Engineer: A loop aspartate sits among the contacts at this site, touched by two of the binder's CDRs at once. The target is thiamine-phosphate synthase from Bacteroidota, and the binder is a nanobody.

Target: MEGGTAMKVNLSRIQYISDGMTFSEQERNISNALDSGINWIQLRWKHGSEKELYQLAESTRKRSESYDTTFIINDHLQLAKDLDADGIHLGLDDESIQTARAMLGNEKIIGGTANTFQDVLQRIQEGGDYIGLGPLRFTSTKQKLSPVLGFSGYSEIINRLNGENNPYPPIYAIGGIIEQDLQELLIAGVYGVAVSSLIQNDPSAASRMNQFYIQDYVENSR

Starting binder: QVQLVESGGGSVQAGGSLRLSCAASGKGVPIHVMGWFRQAPGKEREGVAALGTFNGKPYYADSVKGRFTVSLDNAKNTVYLQMNSLKPEDTALYYCAASRLVGSASSIFDIMDYWGQGTQVTVSA

Modelled complex:
């Protein structure tokens, strides 16, 4: 039996975070991800003008609708509201999740970055829909480096959460993820992954990663 | 917006088993907790069992621990309540409930946002 349609009240296991210096690179990378079966895109572009960012976001919003893809925006709260994006992702130095929720409402997905257990608790208290926890390993993509978690860091944090008798949103691993990491991250209790260069460098990985999560679900639902 | 549809209620003899189902549908907004409540005649509604939809961690009321099991089929957006060793005092209208987890809460049973219409379970002596 096919695993059915995407869960209407759930989140995909794989988030693609866009990258590229120029408008054309961003568009190409996003198109490649969509064509490869990615159904969740976070638009992240630090180098464009405000006008160029708006244009890219409009183009991406339109494409995401035709692919039935969830479209969220990194950081830019007013842009997410103006384009009626499906949601937003907020770093620790960005607007609070509470402020974003007040502006966007309860029908939008709001995610937050975390680097430590304390950050995870903060995101839970703020009411985030998902948490991007990282980095798994060092990457050249970010200018500000946080302490590397490694697989044991994920396990330690998630074991502590499970020891608390409180529910928490799904945890996504970020930072230096390669395709071979999925099994160990899943064992550590990580729900999914947020990736950039992995998909950009090998878009066909999207299909294999989707298949990995489908096979794992089938084995665990017995 | 989020719709919850229960099924699986019915009549059973004491010691028997039933399995309740609750299918969730709605917009593509995450639901973090799904669970079950019950209301017996003349009593207040009480939490029975719940689980985190993303990690599968279950929570149980003391009165049902060891007899009831909550589980989730993510592919079908459906939570189940397997009720074994049923007793007449388990007779109640059983409700499915769900939460879009927002902020901290002291009890998973205190944060439910969405409710089903209920399905009747009757346990005869």
């Amino acid at each position: 039996m096919e695993g059915g349609t995407a869960m209407k009240v759930n989140l995909s296991r794989i988030q693609y975070i866009s990258d590229g210096m120029t408008f054309s690179e961003q568009e190409r990378n996003i198109s490649n991800a969509l064509d490869s079966g990615i159904n969740w895109i976070q638009l992240r572009w630090k180098h464009g003008s405000e006008k160029e960012l708006y244009q890219l976001a409009e183009s991406t919003r339109k494409r995401s609708e035709s692919y039935d893809t969830t479209f969220i925006i990194n950081d830019h709260l007013q842009l997410a509201k103006d384009l009626d994006a499906d949601g937003i992702h907020l770093g620790l130095d960005d607007e609070s999740i509470q402020t974003a929720r007040a502006m966007l409402g309860n029908e939008k997905i709001i995610g937050g970055t975390a680097n430590t257990f304390q950050d995870v608790l903060q995101r839970i208290q703020e009411g985030g829909d998902y948490i991007g926890l990282g980095p798994l390993r060092f990457t050249s993509t970010k200018q500000k480096l946080s302490p590397v978690l490694g697989f044991s860091g994920y396990s330690e944090i998630i074991n502590r959460l499970n020891g608390e008798n409180n529910p928490y949103p799904p945890i996504y691993a970020i930072g230096g993820i390669i395709e071979q990491d999925l099994q160990e991250l899943l064992i550590a209790g990580v729900y999914g992954v947020a990736v950039s260069s992995l998909i950009q460098n090998d878009p066909s990985a999207a299909s294999r990663m989707n298949q990995f999560y489908i096979q794992d679900y089938v084995e665990n639902s017995r | 917006q989020v719709q919850l549809v229960e099924s699986g209620g019915g009549s059973v003899q004491a010691g028997g088993s039933l399995r309740l189902s609750c299918a969730a549908s709605g917009k593509g907004v995450p639901i973090h907790v799904m669970g079950w409540f019950r209301q017996a005649p003349g009593k207040e509604r009480e939490g029975v069992a719940a689980l985190g939809t993303f990690n599968g961690k279950p929570y149980y009321a003391d009165s049902v621990k060891g007899r009831f099991t909550v589980s989730l089929d993510n592919a079908k957006n459906t939570v189940y309540l397997q009720m074994n060793s049923l007793k007449p005092e388990d007779t109640a209208l059983y409700y499915c409930a769900a939460s879009r987890l927002v902020g901290s809460a002291s009890s998973i049973f205190d944060i439910m946002d969405y409710w089903g219409q209920g399905t009747q379970v009757t346990v005869s002596a």

Analyst: That aspartate is the target's D129. Numbering runs sequentially along each chain, without an antibody scheme. All structures and binding outcomes here are predictions from modeled complexes, not measurements.

Engineer: The binder's H32, in CDR1, hydrogen-bonds to the backbone of target D129 and rests against D129 and P169. Does H32->Q damage the interface?

Analyst: Yes, predicted binding suffers. Glutamine keeps the hydrogen bond and the P169 contact but stops packing against D129, which suggests that the flat ring fits better than a flexible amide.

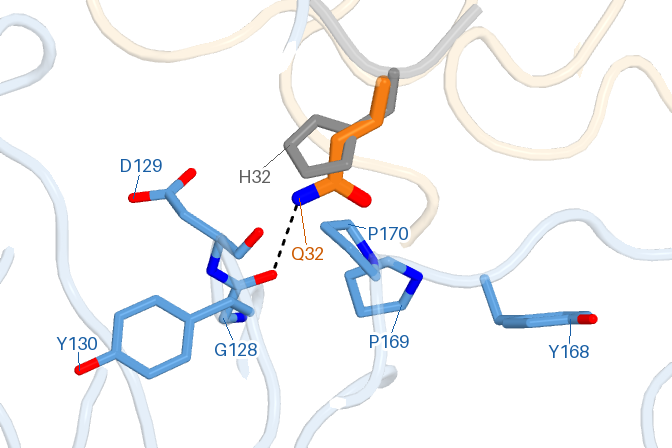
H32->Q, with the old side chain in gray, the new one in orange and target residues, including D129 and P169, in blue. Throughout, dashed lines are the polar contacts of just the one model drawn; some don't hold up in repeat predictions, and the text doesn't count them.

Engineer: Evaluate H32->F, at that same spot: better binder, worse or equivalent?

Analyst: Worse, by prediction. Phenylalanine lies against target D129, P169 and P170 but cannot make the hydrogen bond. A ring alone seems insufficient.

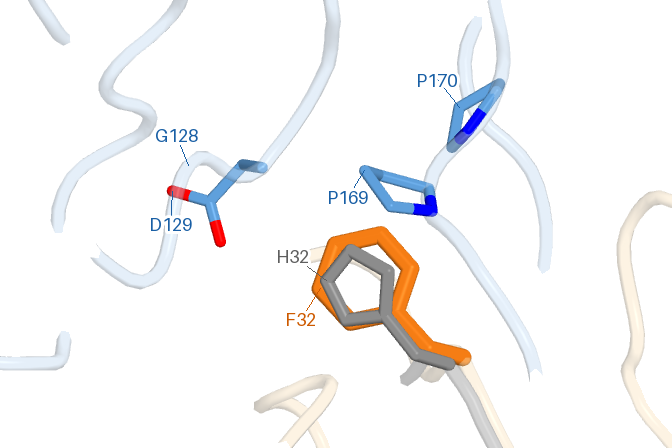
H32->F beside target D129, P169 and P170.

Engineer: Y59 in CDR2 touches target N165. R100 in CDR3 forms a salt bridge with target D129 and hydrogen-bonds to the backbone of N106 and K108, close to the like-charged R101. What's the verdict on Y59->P with R100->A?

Analyst: Unfavorable: much weaker predicted binding. P59 has no steady contact, A100 only grazes target P169 and P170, and the binder shifts. Losing arginine's polar network plausibly hurts, but this step cannot separate the two mutations.

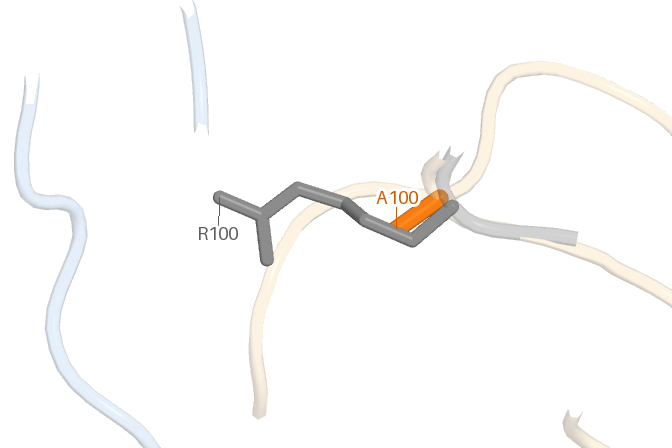
R100->A, with the old binder laid onto the new pose and no target residue close enough to draw.

Engineer: V33 in CDR1 leans on target P167. Could V33->A weaken the interaction?

Analyst: Yes, it likely does. Alanine makes no steady contact, probably because it is too short to reach the proline ring.

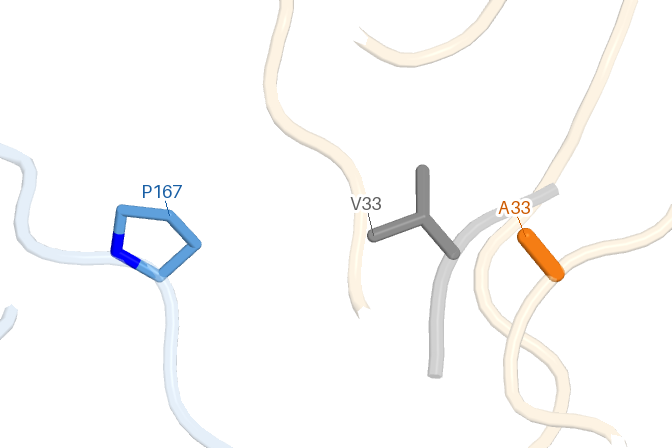
V33->A next to target P167.

Engineer: P30 in CDR1 sits against target L11 and D129. Does P30->V harm the interface?

Analyst: No, it likely benefits binding, and V30 enters the best design so far. Valine touches the same two residues. Elsewhere, binder Y59 and N74 gain packing on target P167 and N10, while R100 loses its salt bridge and trades a bond to the backbone of target N106 for one to its side chain. Releasing proline's constraint may let the loop settle, though these mixed changes give no clear explanation.

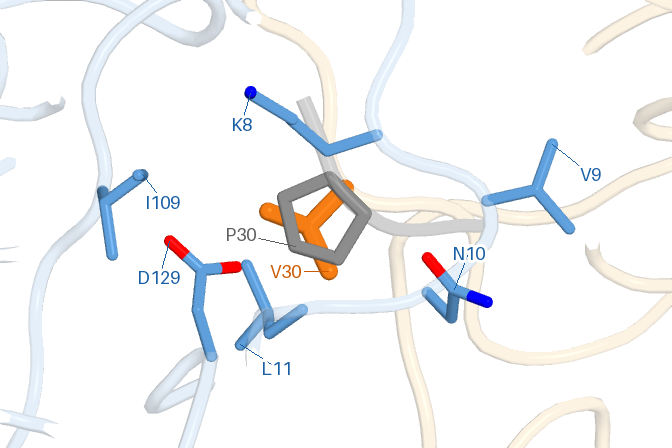
P30->V near target L11, I109 and D129.

Engineer: Binder Y59 now lies along target N165, N166 and P167. Is Y59->W better, worse or equivalent?

Analyst: Equivalent in the prediction, so tyrosine stays. Tryptophan adds a hydrogen bond to target N165 but gives up N166, and binder V102 loses target Y168. The gains and losses may cancel.

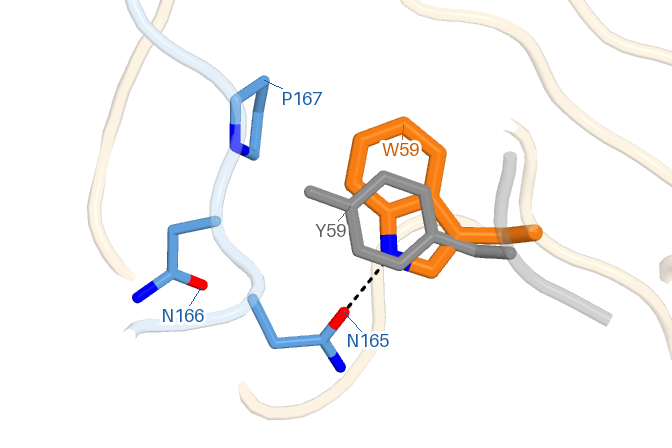
Y59->W alongside target N165, N166 and P167.

Engineer: I31 in CDR1 touches target M7 and makes a backbone hydrogen bond with K8. What's the verdict on I31->L together with Y59->N, replacing that same tyrosine?

Analyst: Favorable: stronger predicted binding, and both mutations carry forward. L31 rests on target V9, while N59 has no steady contact. Binder G28 gains a backbone-to-backbone bond with target K108, and binder N55 bonds to the backbone of target Y168. The loops may seat better, but neither mutation can be credited alone.

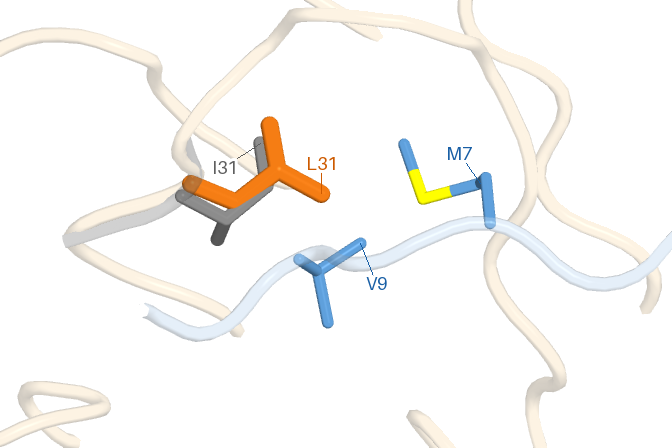
I31->L near target M7 and V9.

Engineer: G28 in CDR1 now has that backbone bond to target K108. Could G28->W weaken binding?

Analyst: Yes, it is expected to, and glycine stays. The bond disappears, and tryptophan merely brushes target M7, K8 and E107. Its bulk probably keeps the two backbones apart.

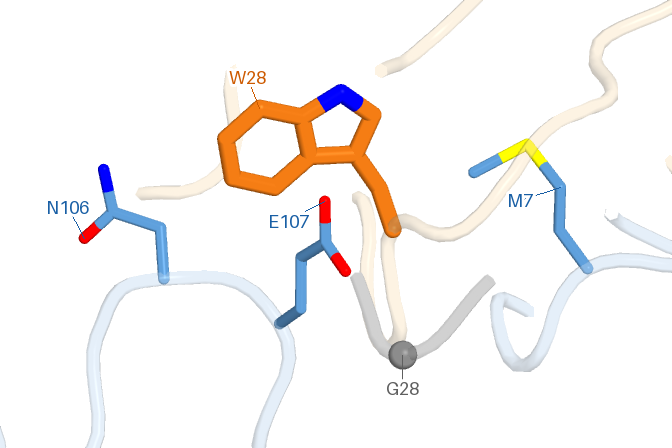
G28->W near target M7, N106 and E107, with the old binder laid onto the new pose.

Engineer: F54 in CDR2 contacts target N10, P170 and Y191. Binder R100 lies against target R101 and N106, hydrogen-bonding to the latter. Do F54->L and R100->T damage the interface?

Analyst: Yes, predicted binding suffers badly. Leucine keeps P170 and Y191 but loses N10, and threonine hardly reaches target N106 and D129. Both side chains are smaller and may cover too little surface, though their shares of the loss are unknown.

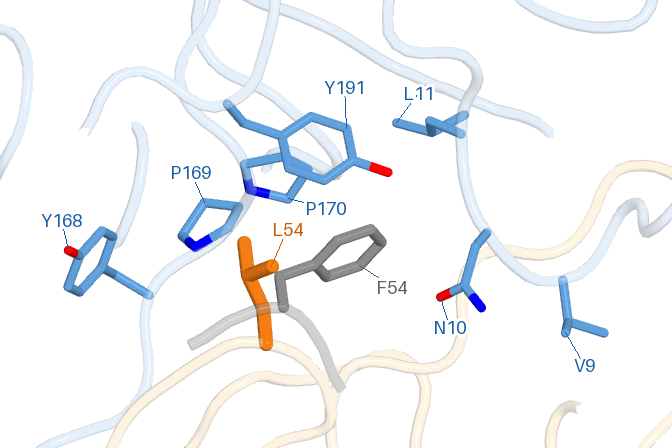
F54->L among target N10, P170 and Y191.

Engineer: G26 in CDR1 skims target M7 and K8, and V102 in CDR3 covers target P167, Y168 and P169. How does G26->A with V102->A compare?

Analyst: It is predicted to be equivalent, so neither is kept. A26 remains peripheral, and A102 retains Y168 and P169. Binder V33 and G103 pick up target P167, by packing and a backbone bond respectively, which may offset the smaller side chain.

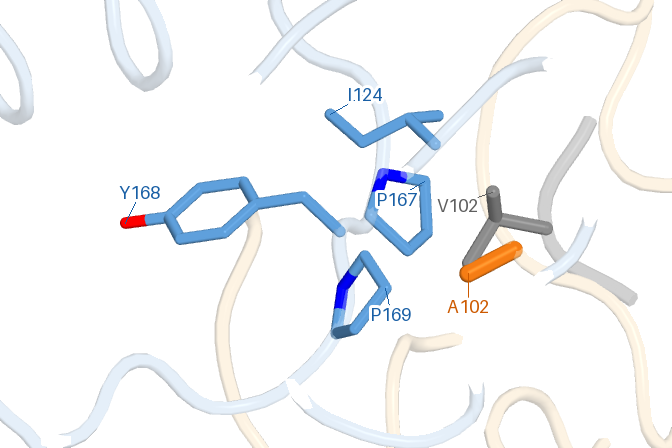
V102->A beside target P167, Y168 and P169.

Engineer: Binder H32 still bonds to the backbone of target D129 and touches D129 and P169. What's the verdict on H32->Y?

Analyst: Unfavorable: far weaker modeled binding. Tyrosine keeps those contacts, adds a bond to the D129 side chain and reaches P170, yet binder G28 loses its bond to target K108. The larger ring may displace CDR1. Of the residues tried here, histidine alone combines a compact ring with hydrogen bonding.

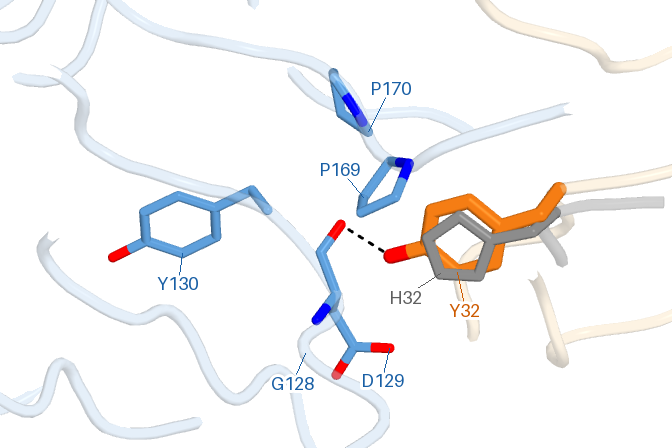
H32->Y near target D129, P169 and P170.

Engineer: In CDR1, V29 touches target E107, and V30 touches target L11 and D129. Could V29->Y with V30->K weaken the interaction?

Analyst: Yes, it likely weakens it greatly. Y29 makes only glancing contacts. K30 forms a salt bridge with target D129 but also approaches the positive R101, and binder G28 and R100 lose their bonds to target K108 and N106. Crowding or repulsion could be responsible, and neither mutation is isolated.

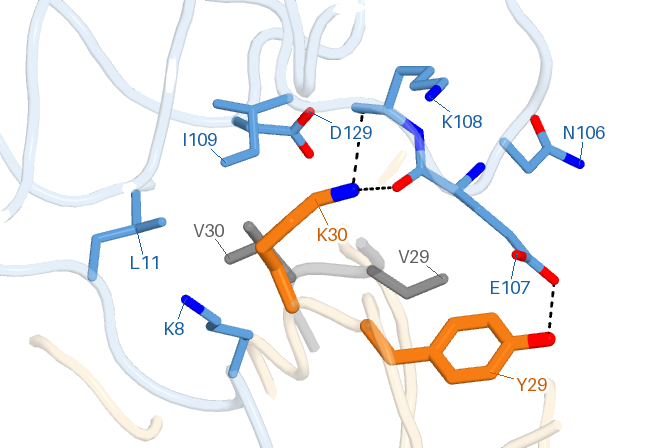
V29->Y and V30->K near target L11, E107, I109 and D129.

Engineer: Binder V30 has those same L11 and D129 contacts, and I108 in CDR3 rests on target P167. Does V30->Y with I108->T hurt?

Analyst: Yes, predicted binding suffers severely. The model cannot place the binder with confidence, so there are no dependable contacts to explain the loss or assign it to either mutation.

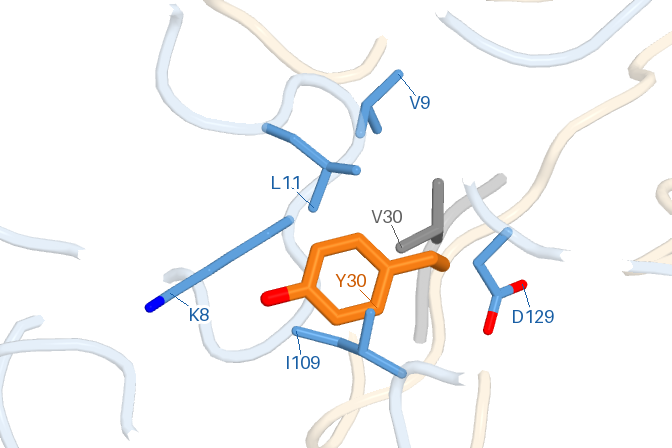
V30->Y with target V9, L11, I109 and D129.

Engineer: Binder G28 still pairs with the backbone of target K108. Evaluate G28->N: better, worse or equivalent?

Analyst: A better binder, by prediction, and it becomes the best design so far. Asparagine keeps the backbone bond while touching and hydrogen-bonding to target D86, and binder V33 regains target P167. A short amide apparently reaches the carboxylate without disturbing the backbone pairing.

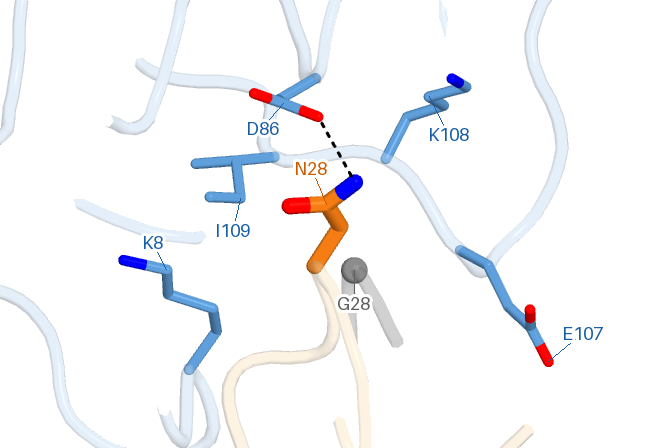
G28->N near target D86 and K108.

Engineer: What's the verdict on V30->Y by itself, replacing the valine against target L11 and D129?

Analyst: Unfavorable: much weaker predicted binding. Tyrosine adds target I109, but the binder shifts and N28 loses its hold on target D86 and K108. Position 30 seems to lack room for a large side chain. That fits both earlier paired changes there, without clearing their partner mutations.

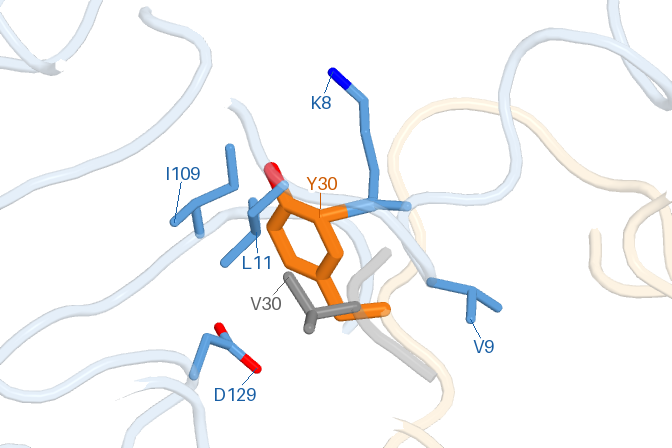
V30->Y beside target L11, I109 and D129.

Engineer: Binder R100 lies against target R101 and bonds to N106. Could R100->N weaken the interaction?

Analyst: Yes, it likely does. Asparagine only grazes target N106 and D129. Arginine's reach seems to outweigh any repulsion from R101, consistent with the losses in the pairs containing alanine or threonine here.

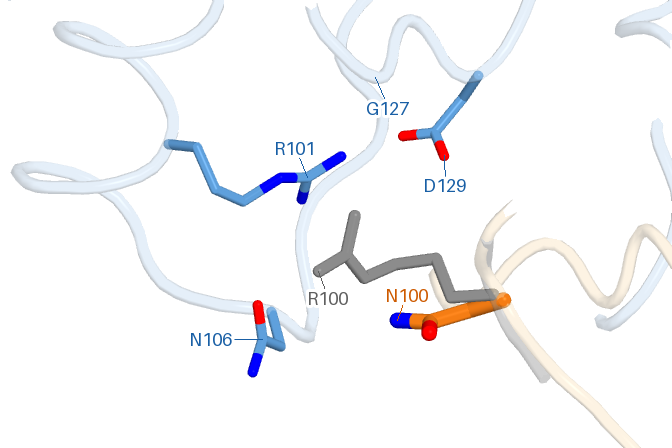
R100->N near target R101, N106 and D129.

Engineer: Binder N28 holds target D86 by its side chain and K108 by its backbone. Does N28->M damage the interface?

Analyst: Yes, predicted binding suffers greatly, so asparagine stays. Methionine touches target K8 instead, and both hydrogen bonds vanish. Like tryptophan, it is probably too large and nonpolar for this spot.

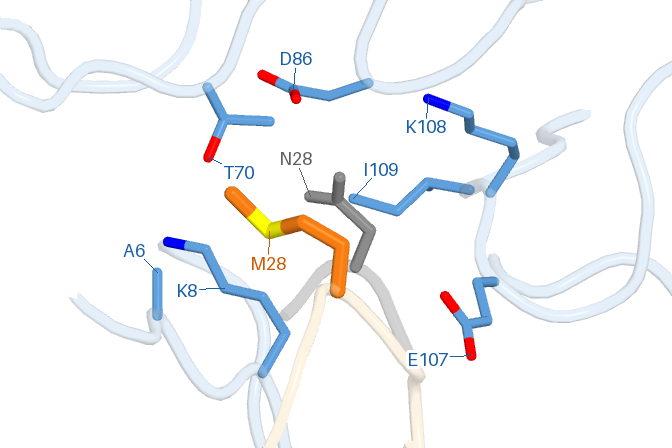
N28->M near target K8, D86 and K108.

Engineer: Which design is best overall?

Analyst: The one carrying G28->N, P30->V, I31->L and Y59->N. It is predicted to bind far better than the starting nanobody, and its modeled interface is confident.

Final binder: QVQLVESGGGSVQAGGSLRLSCAASGKNVVLHVMGWFRQAPGKEREGVAALGTFNGKPNYADSVKGRFTVSLDNAKNTVYLQMNSLKPEDTALYYCAASRLVGSASSIFDIMDYWGQGTQVTVSA

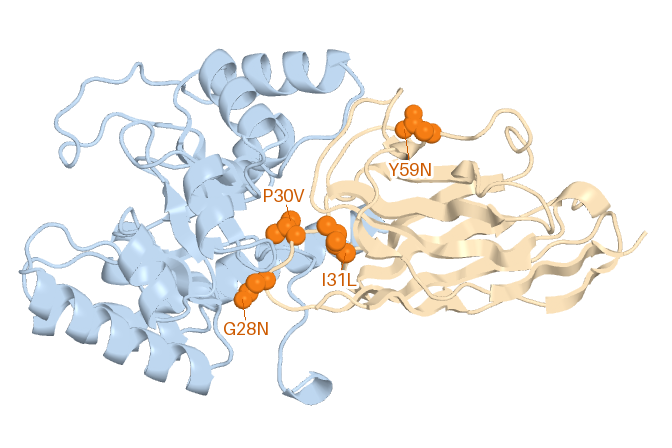
The whole final complex, with the target in pale blue, the binder in pale orange and side chains that differ from the start as orange spheres.

Engineer: What does this target want from a binder?

Analyst: The predictions favor a closely fitted CDR1. That means asparagine at 28 to engage target D86 and the K108 backbone, a compact valine at 30 against target L11 and D129, and histidine at 32 to bond with the D129 backbone. Binder V33 supplies nonpolar contact with target P167, and the long R100 reaches target N106.

Binder L31 on target V9 and F54 on target P170 and Y191 add hydrophobic contact, although neither position is tested alone. Position 59 appears tolerant and needs no steady contact.

The predictions argue against bulk at 28 or 30, glutamine or larger rings at 32, and shorter side chains at 33 or 100. An added hydrogen bond or salt bridge is not expected to help if it comes at the cost of CDR1's backbone pairing with the target.